The target was the prolyl-tRNA editing protein ProX from unclassified Alphaproteobacteria.

Target sequence: MNKEKDLIDLLINANIKFTKFDHPPLFTVDESKLLRKNTEGAHTKNLFLKNKKNHFFLLSCKDDTLIDLKKLKRNSIFGNISFAKENYMKEILDLTPGSVTPFGLLNDQENIVDFYLDYKLLKFDIVNFHPLINTSTIGLKISDFLSFMKIQKKVVKFFNFDNYEISHGK

Starting nanobody, numbered sequentially rather than by an antibody scheme: QVQLVESGGGLVQPRGSLRLSCAASGFTKRIVRMSWYRQAPGKEREMVSTILISLDLTNYSDSVKGRFTISRDNAKNTVYLHMNSLKPEDTAVYYCNARYGSGNPWGQGTQVTVSS

Folding the sequences together gives this model.
């Protein structure tokens, strides 16, 4: 089955409006910057992490965020974390490097991945994510993204990348 | 067509033990993940345990950690749920679920009843 098509069908069935941009796989920083410059809304980077106890995390933040893994490790929720290797991405989220996206959580039927969204993304009207493949990008309202995740029974937690603490507000 | 068949359910005394089996057959592709779910009367179906096959990693719900163990027999495409220290609240129909290609087949379930 075409996993991008299945996601698109779910969005349509939930009456969620979105824009979709097809593009080649982006291999250079300059190519990525040009495409993002011509696309409305916040662009994101998405990190799939694990700790030594095999607890898994997906963190989504604004693409220009400088992430300090040492500060993440000091938060007891995460512990001693590192980037999850490609085989974990594939087996848990059915994703490959370059395609990490919160939409991969649809493949986490058992909810073993904790998802944290940068609270600053709430300031934007539109947010952009890969739709399970790295040859297109979907933009949708942040409120519709949150509603979609709720419909799919995925818990969205918030994180503050300025002070590296769990955010309790939306 | 892939089939999942659960067995090993039954009536057991509190603090007793049971072993459930889930045998997979009819597969033409690699099974990526196998999981146990349960549904008590009037409750939603809930995850109990999962095993990521190629990674040999296991995960458990908080309600069963330390009491239940998921394991597999590589030679037989069979997954087991070893249930120890059983409680009346463990009473449910137990279902096996797999990720197989793009599908998520379910078994028909096996009843576990812990007498109160």
């Amino acid at each position: 089955m075409n996993k991008e098509k299945d996601l698109i069908d779910l969005l349509i069935n939930a009456n969620i409006k979105f824009t979709k941009f097809d593009h080649p796989p982006l291999f250079t920083v300059d190519e990525s910057k040009l495409l993002r410059k011509n696309t409305e809304g916040a662009h994101t980077k998405n990190l799939f992490l694990k700790n030594k106890k095999n607890h898994f995390f997906l963190l989504s933040c604004k693409d220009d965020t400088l992430i300090d893994l040492k500060k993440l490790k000091r938060n007891s929720i995460f512990g001693n974390i590192s980037f999850a290797k490609e085989n974990y991405m594939k087996e848990i989220l059915d994703l490959t490097p370059g395609s990490v996206t919160p939409f991969g959580l649809l493949n986490d039927q058992e909810n073993i991945v904790d998802f944290y969204l940068d609270y600053k993304l709430l300031k934007f009207d539109i947010v952009n994510f890969h739709p399970l493949i790295n040859t297109s990008t979907i933009g949708l309202k942040i409120s519709d993204f949150l509603s979609f995740m709720k419909i799919q029974k995925k818990v969205v937690k918030f994180f503050n990348f300025d002070n590296y603490e769990i955010s309790h507000g939306k | 067509q892939v089939q999942l068949v659960e067995s090993g359910g039954g009536l057991v005394q509190p603090r007793g033990s049971l072993r459930l089996s889930c045998a997979a057959s009819g597969f033409t592709k690699r099974i990526v993940r196998m999981s146990w779910y349960r549904q008590a009367p009037g409750k939603e179906r809930e995850m109990v345990s999962t095993i990521l096959i190629s990674l040999d990693l296991t995960n458990y719900s908080d309600s069963v950690k330390g009491r239940f163990t998921i394991s597999r027999d590589n030679a037989k495409n069979t997954v087991y749920l070893h249930m120890n220290s059983l409680k009346p609240e463990d009473t449910a129909v137990y279902y096996c679920n797999a990720r197989y290609g793009s599908g998520n087949p379910w078994g028909q379930g096996t009843q576990v009843t812990v007498s109160s």

All structures and effects on binding described here were computed predictions, not laboratory measurements.

The first round swapped the binder's leucine 55 to isoleucine, at a CDR2 position that lay against the target's helical residues Asn87, Tyr88 and Glu91. The variant underperformed the starting design in silico and was dropped. It could not be placed reliably on the target, so a poor fit of isoleucine's branch near the backbone was only a possible explanation.

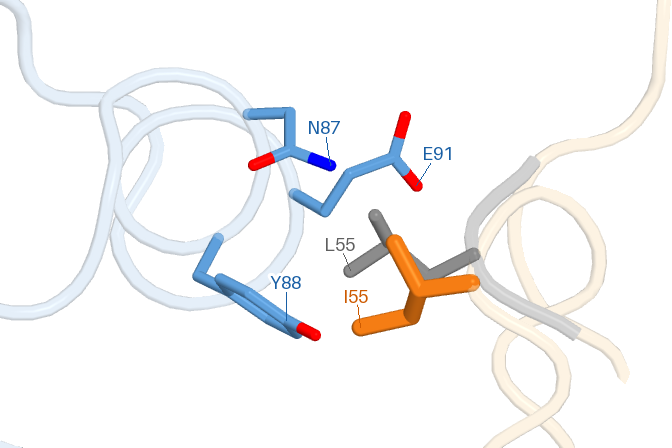
Leucine 55 to isoleucine, with the old side chain in gray, the new one in orange and target Asn87, Tyr88 and Glu91 in blue. Each close-up shows one of several predicted models, with close polar atoms joined by dashes; the discussion ignores those that don't recur across predictions.

Round two changed arginine 33 to tyrosine in CDR1. The arginine had formed a salt bridge with target Glu110 and hydrogen bonds to the target backbone at Glu91, Ile92 and Asn107. The swap was predicted to weaken binding and was discarded. No dependable binding geometry emerged, plausibly because tyrosine lacks both the charge and the multiple hydrogen bond donors of arginine.

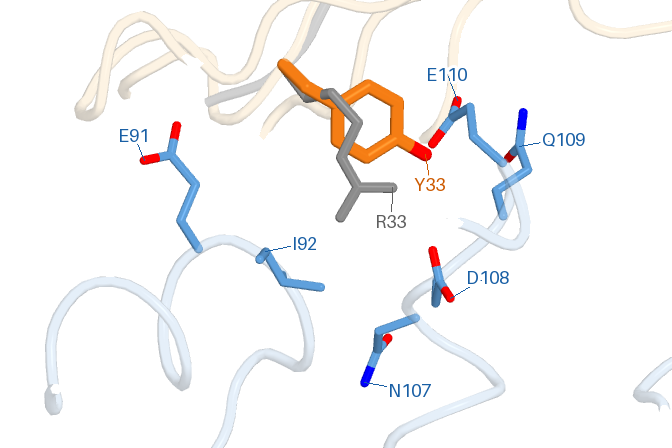
Arginine 33 to tyrosine, overlaid on the earlier pose, with target Glu91, Ile92, Asn107 and Glu110.

In CDR3, round three swapped asparagine 104 to lysine, replacing a hydrogen bond partner of target Gln109. The prediction was about level, and the starting design remained the best design so far. The variant's placement was uncertain, leaving it unclear whether lysine took over that bond.

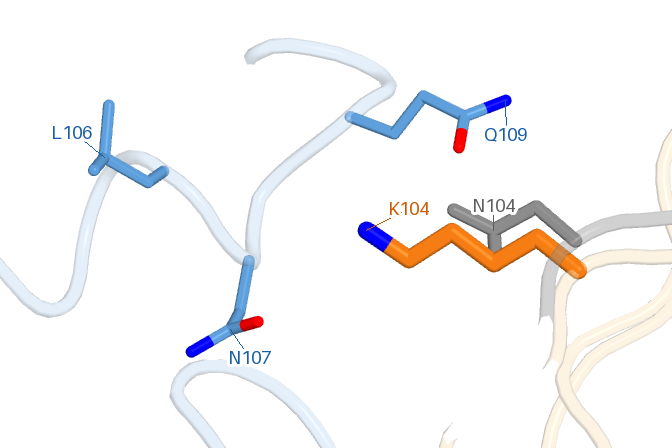
Asparagine 104 to lysine, near target Leu106, Asn107 and Gln109.

Round four combined threonine 50 to asparagine, leucine 57 to methionine and asparagine 97 to arginine. Thr50 had touched target Glu110, Leu57 had rested on target Asn54, Phe56 and Tyr88, and Asn97 had hydrogen bonded to target Gln109. The combination came out behind in the prediction and was not kept. Its contacts were unresolved, and no single swap could be blamed.

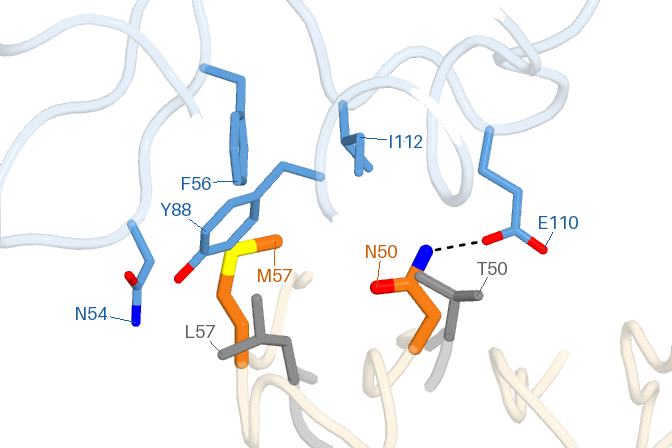
Leucine 57 to methionine and threonine 50 to asparagine, with target Asn54, Phe56, Tyr88, Glu110 and Ile112.

Round five changed only threonine 50 to lysine, at the CDR2 position touching target Glu110. This was predicted to be harmful, so threonine stayed. The complex was too uncertain to show new contacts. Although lysine complements glutamate in charge, it may have been too long for a site where binder Arg33, Ser35, Tyr37 and Met47 already surrounded the acid.

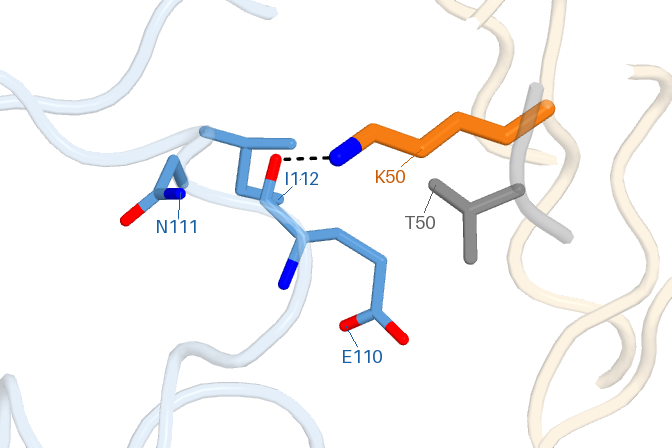
Threonine 50 to lysine, beside target Glu110, Asn111 and Ile112.

Serine 102 to alanine, in round six, altered a CDR3 residue that leaned on target Met1. The swap was predicted to be harmless but offered no clear gain and was not adopted. Alanine made no consistent contact with the target, suggesting that the touch at the target's N-terminus mattered little.

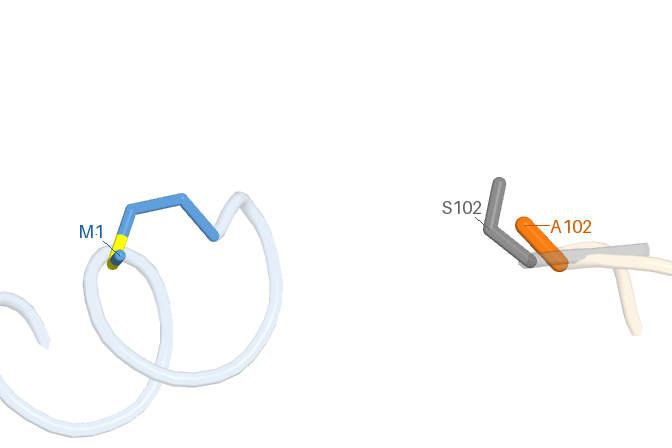
Serine 102 to alanine, with target Met1.

Round seven brought together serine 54 to glutamine, leucine 55 to tyrosine and asparagine 97 to threonine. Ser54 and Asn97 had hydrogen bonded to target Glu91 and Gln109, respectively, while Leu55 had lain along the target helix. The variant underperformed in silico and was set aside. It had no well-defined orientation; crowding at the helix and a shorter reach toward Gln109 were both possible causes.

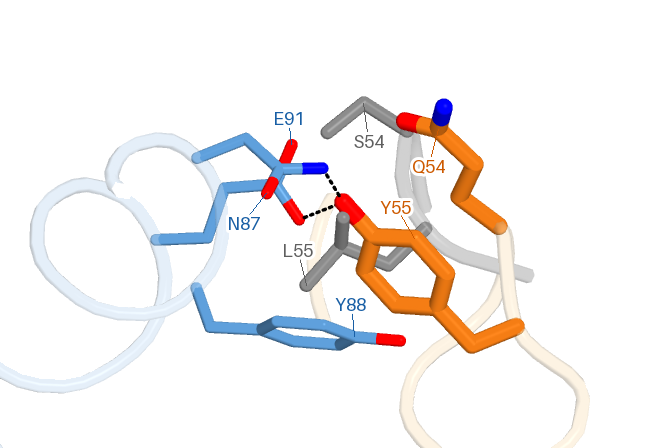
Leucine 55 to tyrosine and serine 54 to glutamine, with target Asn87, Tyr88 and Glu91.

Round eight paired isoleucine 53 to valine with arginine 99 to glycine. Ile53 had only grazed target Glu91, whereas Arg99 in CDR3 had hydrogen bonded to the backbone of target Asn107. The pair was predicted to weaken binding and was rejected. Glycine would remove that side-chain bond and could loosen the loop, but the structure was unreliable and the two effects could not be separated.

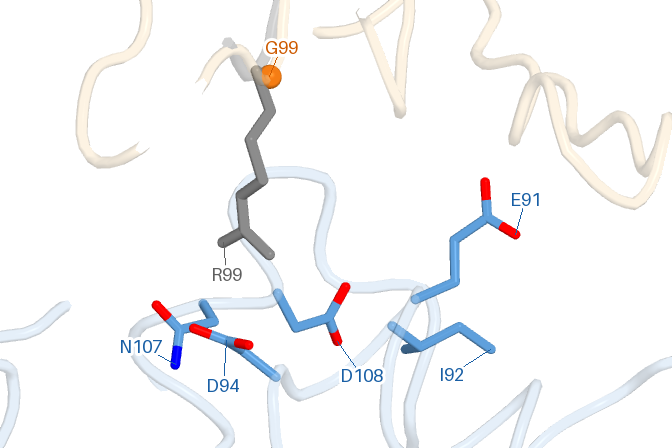
Arginine 99 to glycine, overlaid on the earlier pose, with target residues including Asp94, Asn107 and Asp108.

In round nine, the swaps were serine 54 to tyrosine, asparagine 59 to leucine and arginine 99 to histidine. The old residues had met the target at Glu91, Ile112 and the Asn107 backbone, respectively. This variant came out behind in the prediction, leaving the starting design in place. No trustworthy contacts were available to explain the loss.

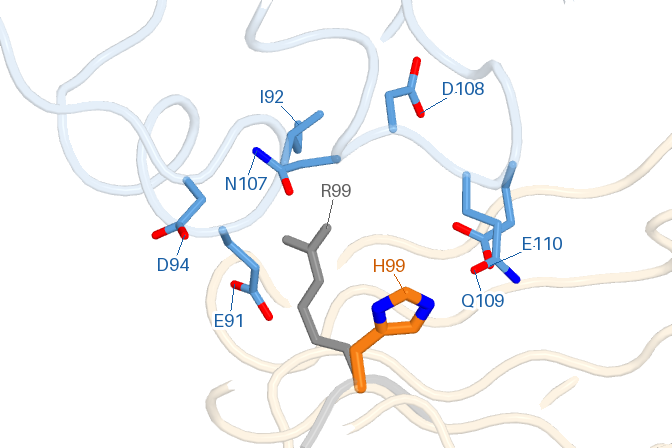
Arginine 99 to histidine, overlaid on the earlier pose, with target residues including Asn107, Asp108 and Gln109.

Round ten changed valine 32 to histidine, at a CDR1 position that sat against target Glu91. It outperformed the starting design in silico and became the best design so far. Histidine only brushed Glu91, and binder Ser102 lost its contact with target Met1. A polar residue may have suited this charged surface better than valine, but the contacts themselves did not explain the gain.

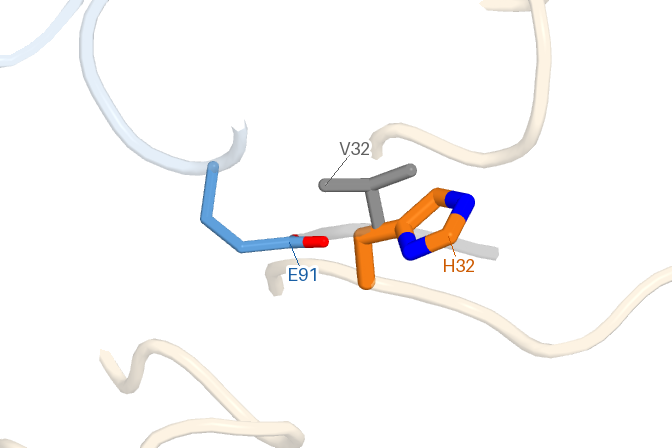
Valine 32 to histidine, beside target Glu91.

With His32 in place, round eleven repeated leucine 55 to isoleucine; the leucine now touched target Tyr88 and Glu91. The modelled interface deteriorated, and leucine was retained. Isoleucine reached target Asn87 as well as Tyr88 and Glu91, and binder Leu52 gained contact with Glu91. Wider contact thus did not ensure a better prediction, and losses in two backgrounds suggested a preference for leucine's shape.

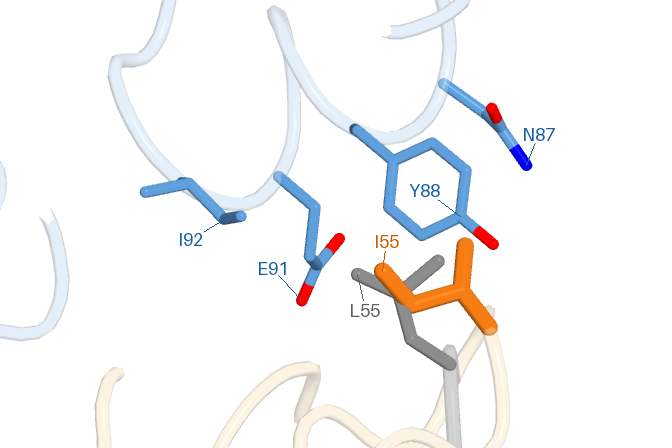
Leucine 55 to isoleucine, with target Asn87, Tyr88, Glu91 and Ile92.

Round twelve swapped leucine 52 to phenylalanine in CDR2, where leucine had rested on target Ile92. The swap was predicted to strengthen binding and was carried forward. The ring spanned target Glu91, Ile92 and Ile112, although binder Ser54 lost its hydrogen bond to Glu91 and binder Tyr37 its packing against target Glu110. The larger nonpolar surface, bridging the target's helix and loop, probably outweighed those losses.

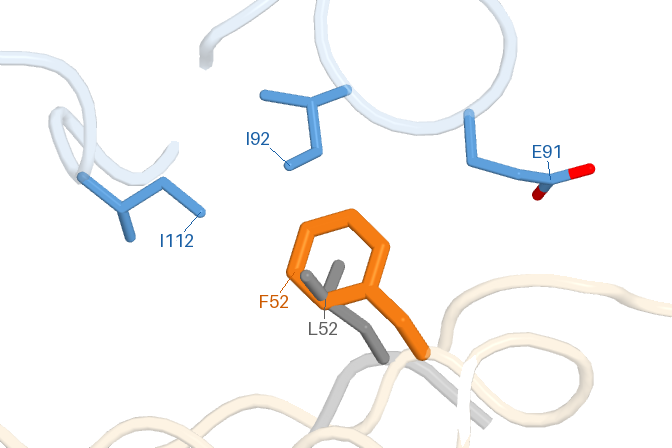
Leucine 52 to phenylalanine, with target Glu91, Ile92 and Ile112.

Round thirteen combined histidine 32 to lysine with serine 54 to arginine, replacing two residues that by then only skimmed target Glu91. The modelled interface improved, and both swaps entered the best design so far. Lys32 lay against Glu91, formed a salt bridge with target Asp94 and hydrogen bonded to the backbone of target Lys90, while Arg54 formed a salt bridge with Glu91. Elsewhere, binder Arg33 gained a hydrogen bond to target Gln109, and Tyr37 settled back against target Glu110. Charge complementarity was the likely benefit, though neither swap could be credited alone.

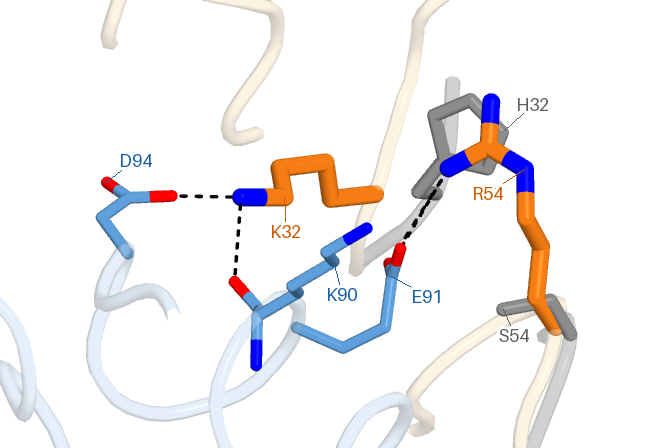
Histidine 32 to lysine and serine 54 to arginine, with target Lys90, Glu91 and Asp94.

Aspartate 56 to proline, in round fourteen, altered a CDR2 residue with no lasting target contact. The prediction was essentially unchanged, so aspartate stayed. Proline lightly touched target Asn54 and Tyr88, and binder Leu57 gained contact with target Ile92. The position seemed peripheral enough to tolerate very different side chains.

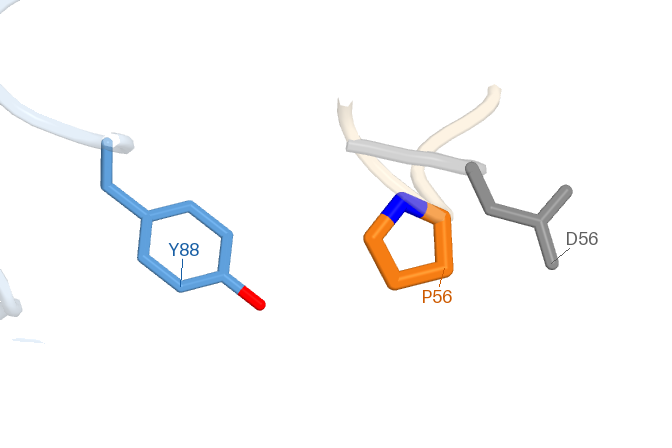
Aspartate 56 to proline, near target Tyr88.

Round fifteen made three swaps: lysine 32 to arginine, phenylalanine 52 to leucine and leucine 57 to glycine. Lys32 had engaged target Lys90, Glu91 and Asp94, Phe52 had covered target Glu91, Ile92 and Ile112, and Leu57 had lain on the target's strand residues Asn54 and Phe56. The variant came out far behind in the prediction and was discarded.

The binder shifted on the target. Arg32 paired with Glu91, Leu52 touched Tyr88 and Ile92, and Gly57 scarcely reached the strand. Binder Arg33 and Tyr37 lost their hydrogen bonds to target Gln109, and Ser35 its bond to target Glu110. New contacts, including a salt bridge from Arg33 to target Asp108, did not compensate. Shrinking two hydrophobic side chains may have unseated CDR2, although the swaps were not separated here.

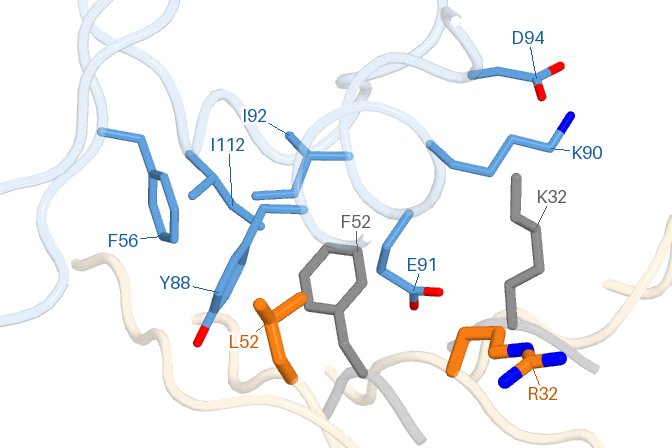
Phenylalanine 52 to leucine and lysine 32 to arginine, with target residues including Tyr88, Glu91, Ile92, Asp94 and Ile112.

Round sixteen changed asparagine 104 to arginine, where the asparagine had hydrogen bonded to target Gln109. The swap was predicted to be harmful and was not kept. Arginine preserved the bond and also lay against Gln109, but binder Arg33 traded its own bond to Gln109 for bonds to the target backbone at Glu91 and Asn107. Hydrogen bonds from Lys32 to target Lys90 and from Tyr37 to target Glu110 disappeared. Since lysine had been neutral here in the starting design, arginine's bulkier tip or the changed background seemed a likelier cause than charge alone.

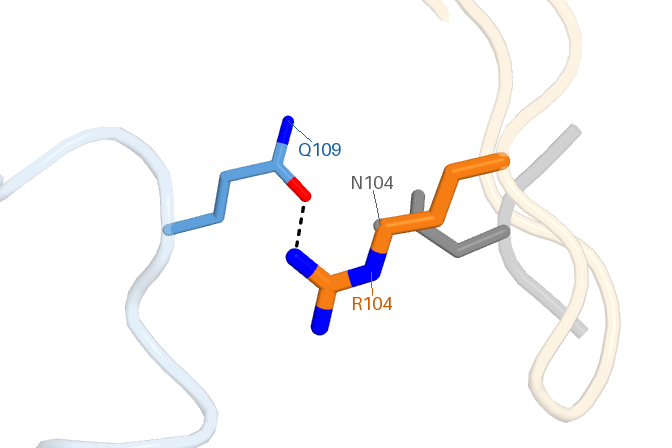
Asparagine 104 to arginine, beside target Gln109.

Round seventeen combined arginine 30 to serine, lysine 32 to arginine and arginine 99 to lysine. Arg30 had made no persistent contact, Lys32 had engaged target Lys90, Glu91 and Asp94, and Arg99 had only grazed target Asn107. Together the swaps were predicted to be helpful, and all were kept. Arg32 formed a salt bridge with Glu91 but sat near the like charge of Lys90. Neither Ser30 nor Lys99 held a target contact, and binder Asn104 lost its bond to target Gln109. These contacts did not readily explain the gain, which could not be assigned to any one swap.

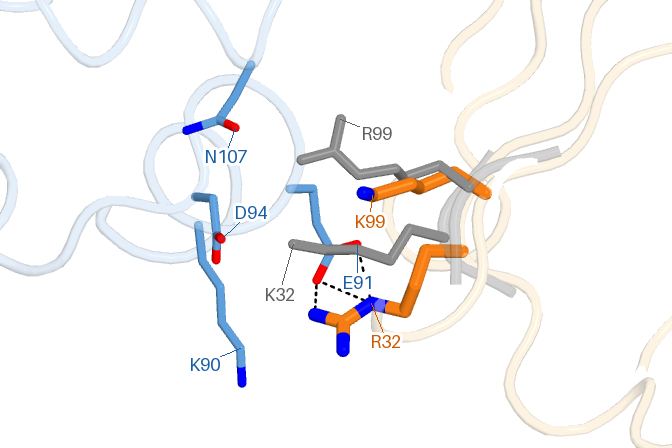
Lysine 32 to arginine and arginine 99 to lysine, with target Lys90, Glu91, Asp94 and Asn107.

That variant was the best overall. It far outperformed the starting design in silico, had a confidently predicted interface, and differed from the start by Ser30, Arg32, Phe52, Arg54 and Lys99.

Final sequence: QVQLVESGGGLVQPRGSLRLSCAASGFTKSIRRMSWYRQAPGKEREMVSTIFIRLDLTNYSDSVKGRFTISRDNAKNTVYLHMNSLKPEDTAVYYCNAKYGSGNPWGQGTQVTVSS

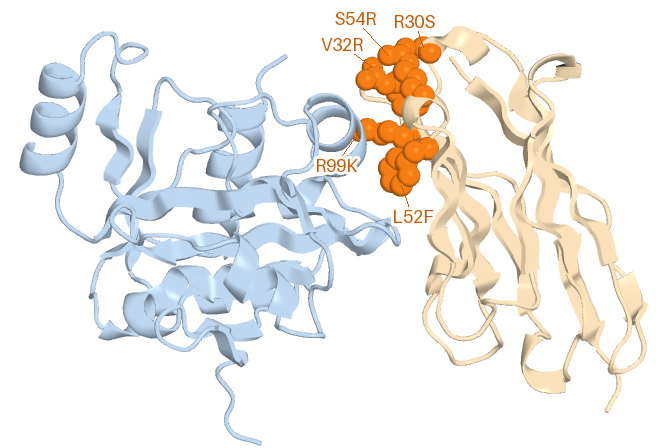
The final complex, with the target in pale blue, the binder in pale orange and the side chains that differ from the start as orange spheres.

Taken together, the predictions favored a binder that enclosed target Glu110 and hydrogen bonded to the neighboring Gln109. Binder Arg33 supplied the countercharge, Ser35 and Tyr37 offered hydroxyl groups, and Met47 and Thr50 lined the site, while Tyr37 and Asn97 bonded to Gln109. Beside this polar center they favored a hydrophobic CDR2, with an aromatic ring at 52 across target Ile92 and Ile112 and leucine at 55 on the helix. Leu57 was retained against target Asn54 and Phe56, and Asn59 against Ile112. Long, positively charged side chains at binder positions 32 and 54 were favored as a pair near target Glu91 and Asp94.

The predictions disfavored tyrosine at binder position 33, lysine at 50, isoleucine at 55 and arginine at 104, and most strongly a combination that shrank both 52 and 57. Positions 56 and 102 tolerated the swaps tried. Added positive charge was therefore favored only locally, beside the acidic residues around the target helix, and not around the already occupied Gln109 and Glu110.